# A nanobody against a bacterial SiaC family protein, mutation by mutation

The starting design is a nanobody of 126 residues that sits with its CDR2 loop across the strands of its target, a bacterial SiaC family regulatory phosphoprotein domain-containing protein. CDR3 touches a neighbouring helix. All structures and effects described here come from computation, not from experiment.

Target sequence: MNLFLIESSETTPQIRFDEEAHYLEIIGESYPENTAKFYNPLFDRITQYLATPGGKKLAVDLLLAYFNSSSLKVFMNLFDLLNEAAKKGAAIEVNWYFEAGNDLSQEYGLEFKEDLDALRFSVLQKEG

Starting nanobody: DVQLVESGGGLVQAGGSLRLSCAASGFTVSTAFMYWGRQAPGKGREWVSGIRGVIGATAYASSVKGRFTISRDNAKNTLYLQMNNLKPEDTALYYCVKNDNYGWDGLLNPSEYAYWGQGTQVTVSS

Predicted starting complex, target first:
Amino acid sequence: MNLFLIESSETTPQIRFDEEAHYLEIIGESYPENTAKFYNPLFDRITQYLATPGGKKLAVDLLLAYFNSSSLKVFMNLFDLLNEAAKKGAAIEVNWYFEAGNDLSQEYGLEFKEDLDALRFSVLQKEG
Amino acid sequence: DVQLVESGGGLVQAGGSLRLSCAASGFTVSTAFMYWGRQAPGKGREWVSGIRGVIGATAYASSVKGRFTISRDNAKNTLYLQMNNLKPEDTALYYCVKNDNYGWDGLLNPSEYAYWGQGTQVTVSS
């Protein structure tokens, strides 16, 4: 079972990366004290995944109620990584979900989308 | 060990409502990718609505959006489909599916594999 799981904390999101299911989910709030220490293991795992034959597809769902500027840079770097993989033919979809009333999250999602030329990136209101 | 049991179908007049249930066992509904499909007599299977992940992200076929609502009750390990303003063209055998593979197009282009229920008949009279 290739499940990479980090449980949420008050300052960090839950991360679920199931490589056999080709699915990455990030949900919660992100303002870790040490952003690189928290996110580097995920980036290492995704980079290794994309280099494998099975790494030609991936679905990514994100629902982030809050995030700080260092986390914003992490998300930009993540989406750039995935955009480069999509340019090489990987079938990747990213769904940036926002809760109703979270205008800031919606606006950041739309800004991410504008800078991505190969990656299938959708900004979606979470319906509940 | 995975089992899916649909219920709640029946005969209803156009404009009416029905609520379908899918009782699941052998896995946890709250983190799974599940969907409702339907098959009208003499027609192929049609994807209706799906829900996936801890987020509970939902999607709907255009033919049912605004009329149908997918939901789940994690305590009862049960998936639901609330169907409002039913039309004769909604007549079909409705079945739930547990998808073993999320896939990159999972919500909008579900696979035909995984575990299936036997289905529950919905008949909408004009």
């Amino acid at each position: 079972m290739n499940l990479f799981l980090i449980e949420s904390s008050e300052t960090t999101p839950q991360i679920r990366f199931d490589e056999e299911a080709h699915y990455l989910e990030i949900i919660g709030e992100s303002y870790p004290e040490n952003t690189a220490k928290f996110y580097n293991p995920l980036f290492d795992r995704i980079t290794q995944y994309l280099a494998t034959p099975g790494g030609k597809k991936l679905a990514v769902d994100l629902l982030l109620a809050y995030f700080n500027s260092s986390s914003l840079k992490v998300f930009m770097n993540l989406f750039d990584l995935l955009n480069e993989a999509a340019k090489k033919g990987a079938a990747i979809e990213v769904n940036w979900y926002f809760e109703a009333g979270n205008d800031l999250s919606q606006e950041y999602g739309l800004e991410f989308k504008e800078d991505l030329d190969a990656l299938r990136f959708s900004v979606l209101q979470k319906e509940g | 060990d995975v089992q899916l049991v649909e219920s709640g179908g029946g005969l209803v007049q156009a404009g009416g409502s029905l609520r379908l249930s899918c009782a699941a066992s052998g896995f946890t509904v709250s983190t799974a990718f599940m969907y409702w499909g339907r098959q009208a007599p003499g027609k192929g299977r049609e994807w209706v609505s799906g829900i996936r992940g801890v987020i509970g992200a939902t999607a709907y076929a255009s033919s049912v959006k605004g009329r149908f609502t997918i939901s789940r009750d994690n305590a009862k390990n049960t998936l639901y489909l609330q169907m409002n303003n039913l039309k004769p063209e909604d007549t079909a055998l409705y079945y739930c599916v547990k998808n073993d593979n999320y896939g990159w197009d999972g919500l909008l282009n579900p696979s035909e594999y995984a575990y299936w229920g036997q289905g529950t008949q919905v008949t909408v009279s004009s």

Residues are numbered sequentially along each chain, without an antibody scheme. In CDR2, R52 rests against the target's Y23 and forms salt bridges with its D61 and E93. The nanobody's V54 and I55 make backbone hydrogen bonds to the target's E25. I55 makes another to target K126 and nestles among target E25, I27, D61, L62, L63 and K126, while nanobody A57 lies on target Y97. In CDR3, Y102 leans on the target's A21 and Y23, and G103 pairs backbone to backbone with A21.

Every mutation is in the nanobody. Each variant is built on, and compared with, the best design so far, called the working design.

## CDR2 and CDR3 along the target's strands

Q: What does G53E/G106P/L108M do?

A: It ranks worse than the starting design. G53 in CDR2 only grazes the target's Y23 and E25. In CDR3, G106 grazes target E93 and L108 has no consistent contact. The variant cannot be placed reliably on the target. A glutamate near E25 could be repelled, and proline restricts a backbone that glycine leaves flexible, but no single mutation can be blamed.

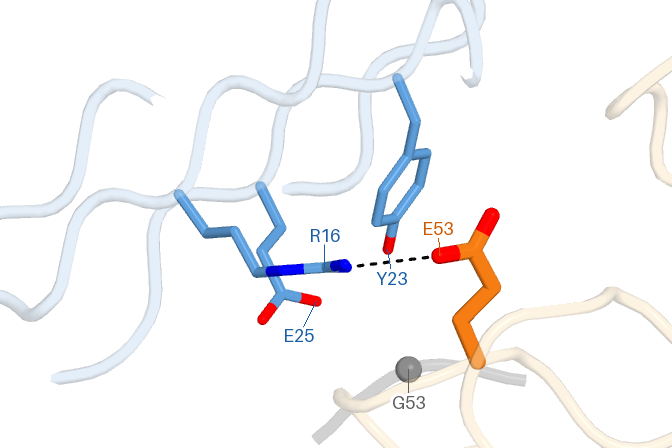
G53E near target R16, Y23 and E25, with the old side chain in gray, the new one in orange and the target's residues in blue. In every panel, a dashed line is a polar contact in that particular model; the text goes by what most predictions agree on, which may be fewer bonds.

Q: How does R52L/W104H/G106F fare?

A: This combination is expected to hurt binding, and its pose is uncertain. W104 and G106 in CDR3 had only marginal contacts, both with target E93 and W104 also with target K57. Losing R52 is the natural suspect, since leucine cannot form salt bridges, though this variant does not isolate it.

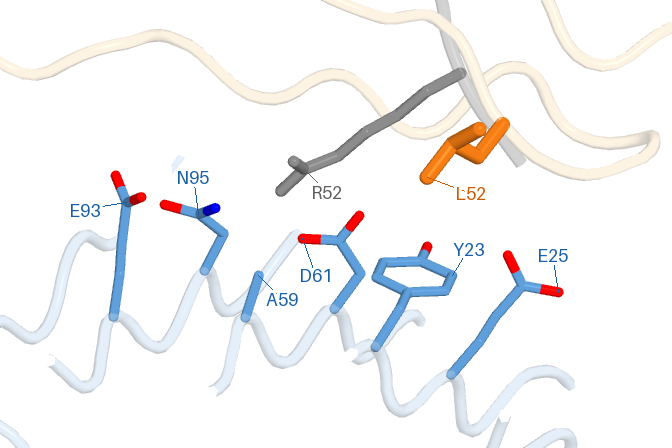
R52L with target Y23, E25, A59, D61, E93 and N95.

Q: And R52L alone?

A: It is predicted to weaken binding greatly, again with no dependable pose. Leucine might still touch the target's Y23, but it offers no positive charge to the acidic pair D61 and E93, which probably explains the loss. The contacts do not reveal why the preceding triple variant suffers less.

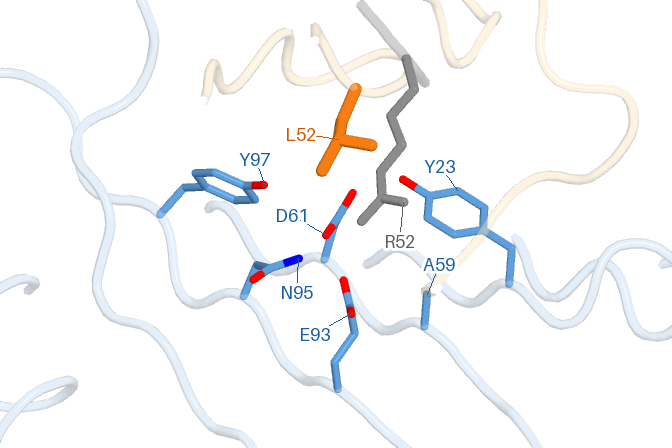
R52L beside target Y23, D61, E93 and Y97.

Q: What happens next door, with G53N?

A: The variant ranks far worse and finds no convincing position on the target. G53 hardly touches the target's Y23 and E25, so there is little direct contact to lose. More likely, the loop needs either the space that glycine leaves or a backbone shape that suits glycine best.

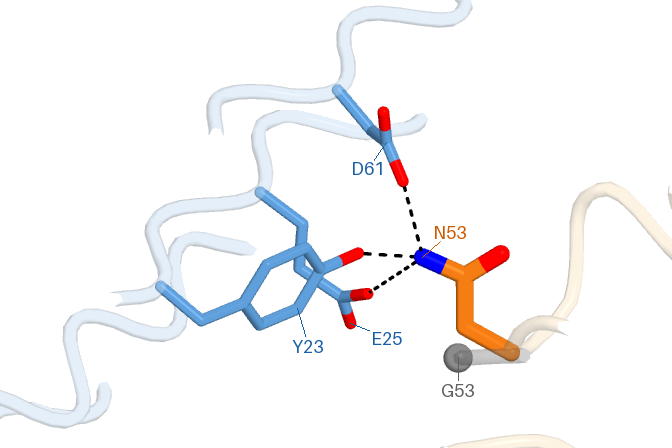
G53N near target Y23, E25 and D61.

Q: What is the effect of an aromatic ring, R52F?

A: A large drop in binding is predicted, and the pose is unreliable. Phenylalanine could in principle stack on the target's Y23, but like leucine it cannot pair with D61 or E93. Bulk alone does not seem to replace arginine.

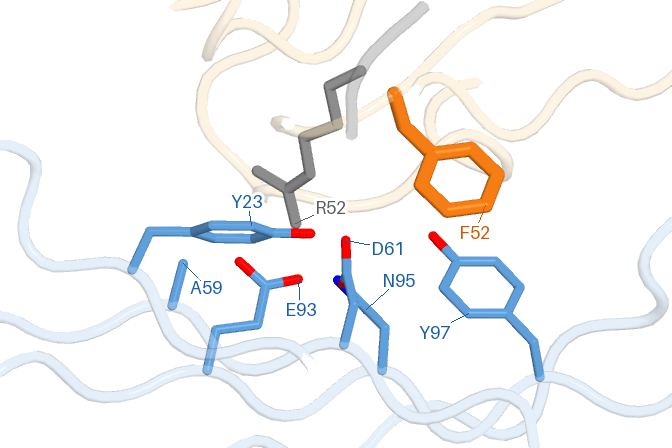
R52F among target Y23, D61, E93 and Y97.

Q: Where does R52N/G53L/G103M rank?

A: It ranks far worse, with no trustworthy pose. Asparagine is polar but short and uncharged, so it cannot reproduce R52's salt bridges. The variant also replaces G53, which already looks sensitive, and G103, whose backbone bonds to the target's A21. Their separate effects are unknown.

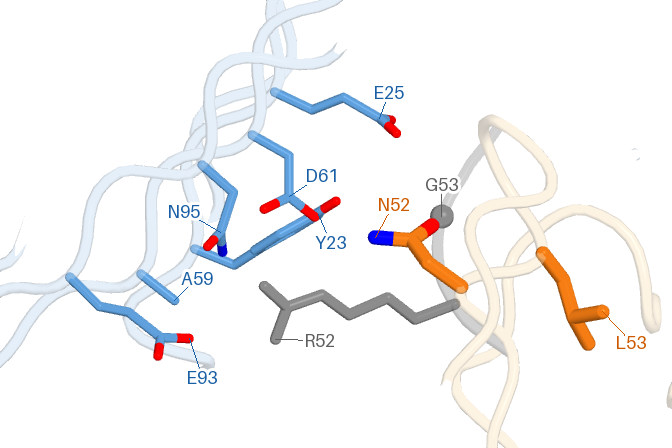
R52N/G53L, laid onto the earlier design's pose, with target Y23, E25, D61 and E93.

Q: What about R52M/I55L/Y102W?

A: This is expected to hurt badly, and no firm pose emerges. Methionine has much of arginine's reach without its charge. Leucine shifts the branch of I55, which fits against the target's I27, L62 and L63, and tryptophan enlarges the ring resting on its A21 and Y23. The loss of R52 could be enough, so we learn little about the other two mutations.

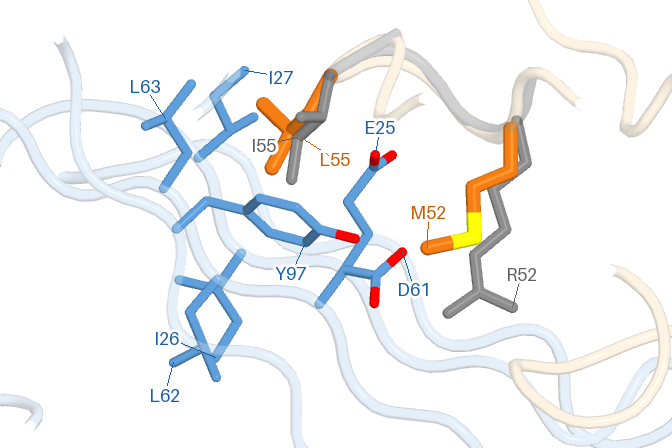
I55L and R52M, laid onto the earlier design's pose, with target E25, I27, D61, L62, L63 and Y97.

## Around the CDR2 contact patch

Q: What comes of T58L, further along CDR2?

A: It is predicted to strengthen binding and becomes the working design. Threonine and leucine both just brush E127, in a loop at the target's C-terminal end, so the contacts do not explain the gain. A more hydrophobic side chain may simply settle better at this edge.

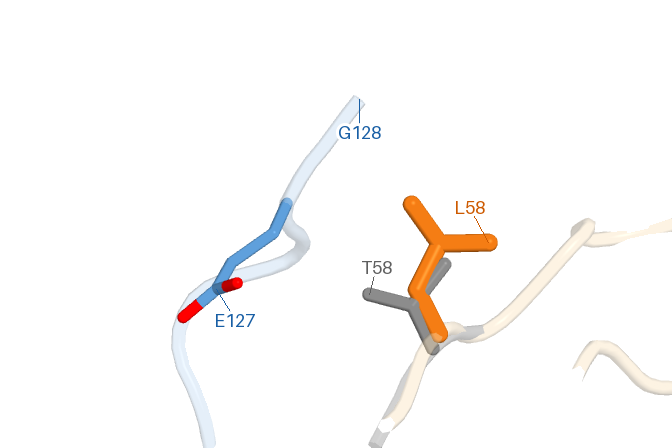
T58L beside target E127 and G128.

Q: With leucine at nanobody position 58, how does R52H do?

A: It ranks far worse than the working design and cannot be positioned with confidence. Histidine can form hydrogen bonds, but it is shorter than arginine and mostly uncharged at neutral pH. Like the other replacements, it suggests that the target's D61 and E93 need a long, positively charged partner.

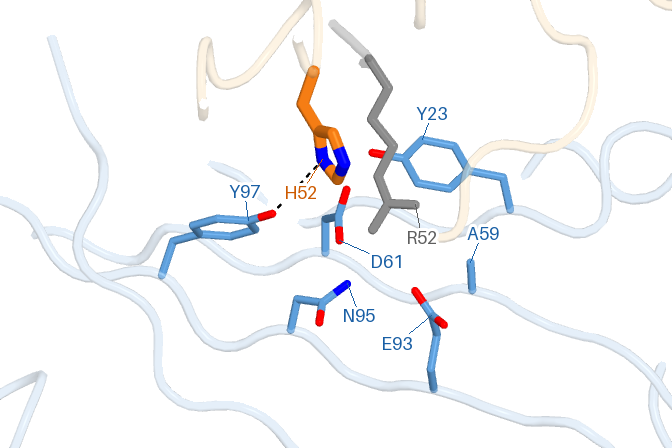
R52H facing target Y23, D61, E93 and N95.

Q: What does Y102V do in CDR3?

A: It is expected to hurt binding. The tyrosine lies against the target's A21 and Y23, whereas valine only skims target A21 and K57. F33 in the nanobody's CDR1 now contacts Y23, but that apparently does not make up for the missing ring.

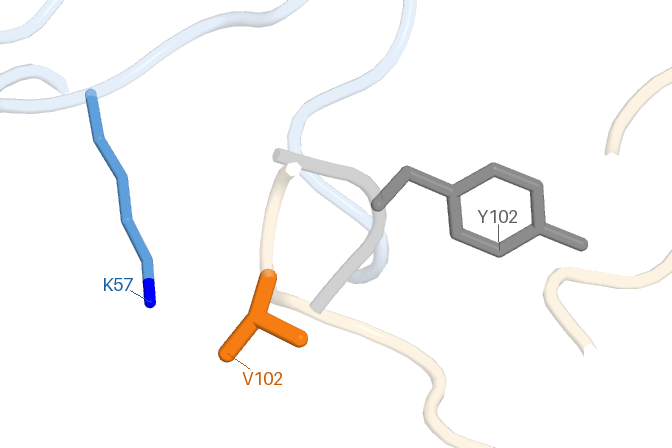
Y102V near target K57, with the old nanobody laid onto the new pose.

## Contacts across CDR1, CDR2 and CDR3

Q: How does F33Y/V54S/N101D compare?

A: It ranks better, and all three mutations join L58 in the working design. S54 keeps valine's backbone hydrogen bond to the target's E25 and adds hydrogen bonds to its Q14 and E25, a natural job for a hydroxyl on a polar surface. Where N101 only grazed target K57, D101 sits against it and forms a salt bridge. Position 33 has no lasting target contact with either ring.

Elsewhere, the nanobody's L58 settles onto target E127, and I55 stops packing against target E25. The new polar bonds plausibly account for the gain, but none of the three mutations is tested alone.

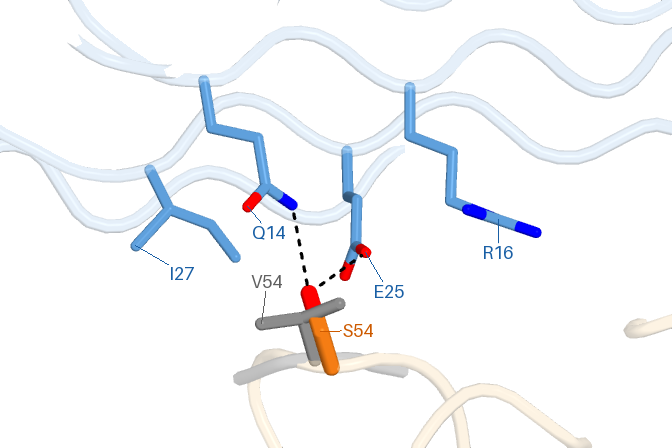
V54S with target Q14, R16, E25 and I27.

Q: What follows from A57V in CDR2?

A: It is predicted to weaken binding sharply. Valine lies on the target's Y97 just as alanine does, but its neighbours lose contacts. I55 gives up its backbone hydrogen bond to target E25, and the nanobody's L58 no longer rests on target E127. The branched side chain probably pushes the loop out of position.

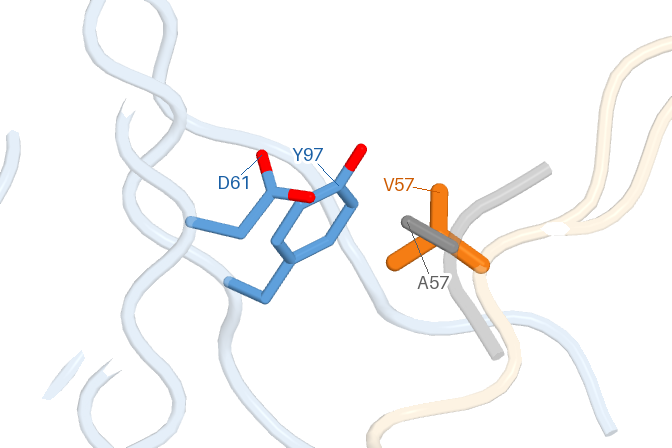
A57V beside target D61 and Y97.

Q: How does T31F in CDR1 turn out?

A: It ranks far worse. In the working design T31 rests against the target's R16, and phenylalanine does too. Aromatic rings often pair well with arginine, and the contacts leave this large loss unexplained.

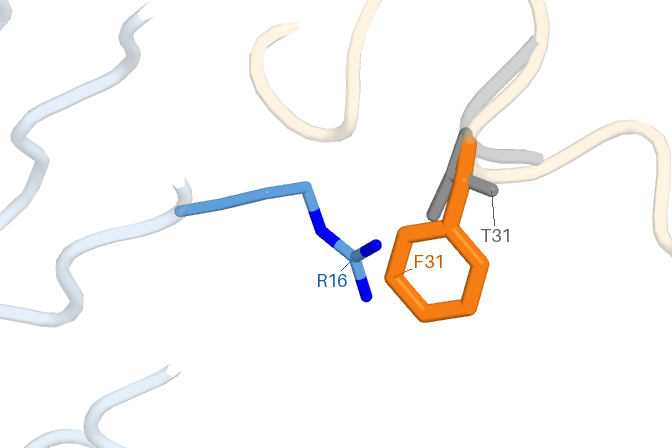
T31F next to target R16.

Q: What does a positive charge do, in L58K?

A: It is expected to hurt. Leucine sits against the target's E127, but lysine only brushes E127 and Y97 and forms no salt bridge. The nanobody's D101 also loses its packing on target K57. Leucine outranks both threonine and lysine here, suggesting that hydrophobic shape matters more than a nearby opposite charge.

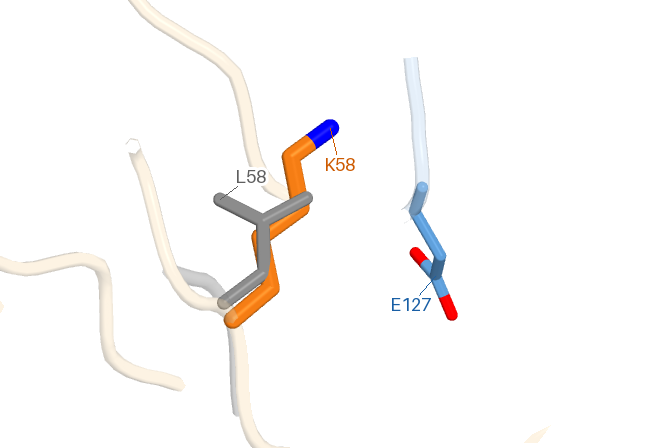
L58K beside target E127.

Q: What is the effect of G103Q in CDR3?

A: It is predicted to strengthen binding and is carried forward. In the working design, G103 makes only glancing contact with the target's E93. Glutamine reaches out to hydrogen-bond with the backbone of target H22 and lies along target K57. These contacts seem to outweigh the packing lost between nanobody T31 and target R16, and between nanobody D101 and K57. D101 keeps its salt bridge.

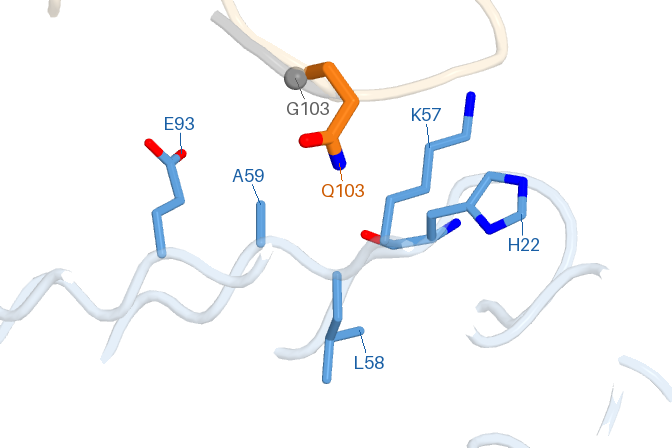
G103Q with target H22, K57, L58, A59 and E93.

## The interface as a whole

The best design overall carries F33Y/V54S/T58L/N101D/G103Q. It ranks far better than the start, and its interface is predicted with confidence.

Final nanobody: DVQLVESGGGLVQAGGSLRLSCAASGFTVSTAYMYWGRQAPGKGREWVSGIRGSIGALAYASSVKGRFTISRDNAKNTLYLQMNNLKPEDTALYYCVKNDDYQWDGLLNPSEYAYWGQGTQVTVSS

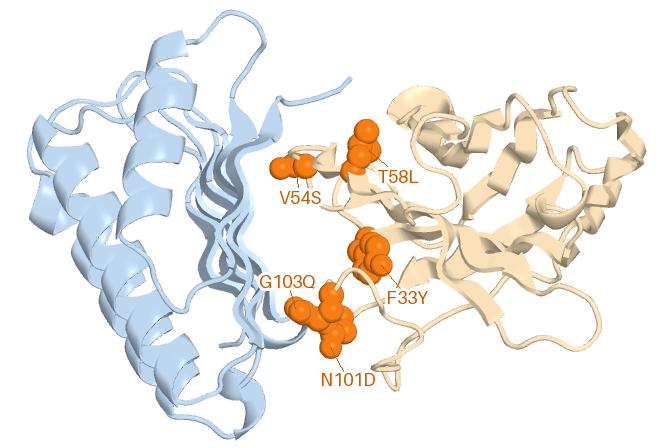
The final complex, with the target in pale blue, the nanobody in pale orange and the side chains that differ from the start as orange spheres.

The predictions favor a CDR2 anchored by R52, which bridges the target's D61 and E93 while lying on its Y23. They favor keeping glycine at nanobody position 53 and a small alanine at 57, against target Y97. I55 supplies backbone hydrogen bonds and packing around target I27 and L63, although it is never varied alone. Leucine is the preferred residue of those tried at nanobody position 58, beside target E127.

In CDR3, the predictions favor an aromatic Y102 over the target's A21 and Y23, and Q103 reaching the backbone of its H22. S54 and D101, supported only together with Y33, give polar partners to the target's Q14, E25 and K57.

The changes to avoid, by these predictions, are replacing R52, adding bulk at nanobody positions 31, 53 or 57, shrinking Y102 to valine, and putting lysine at 58.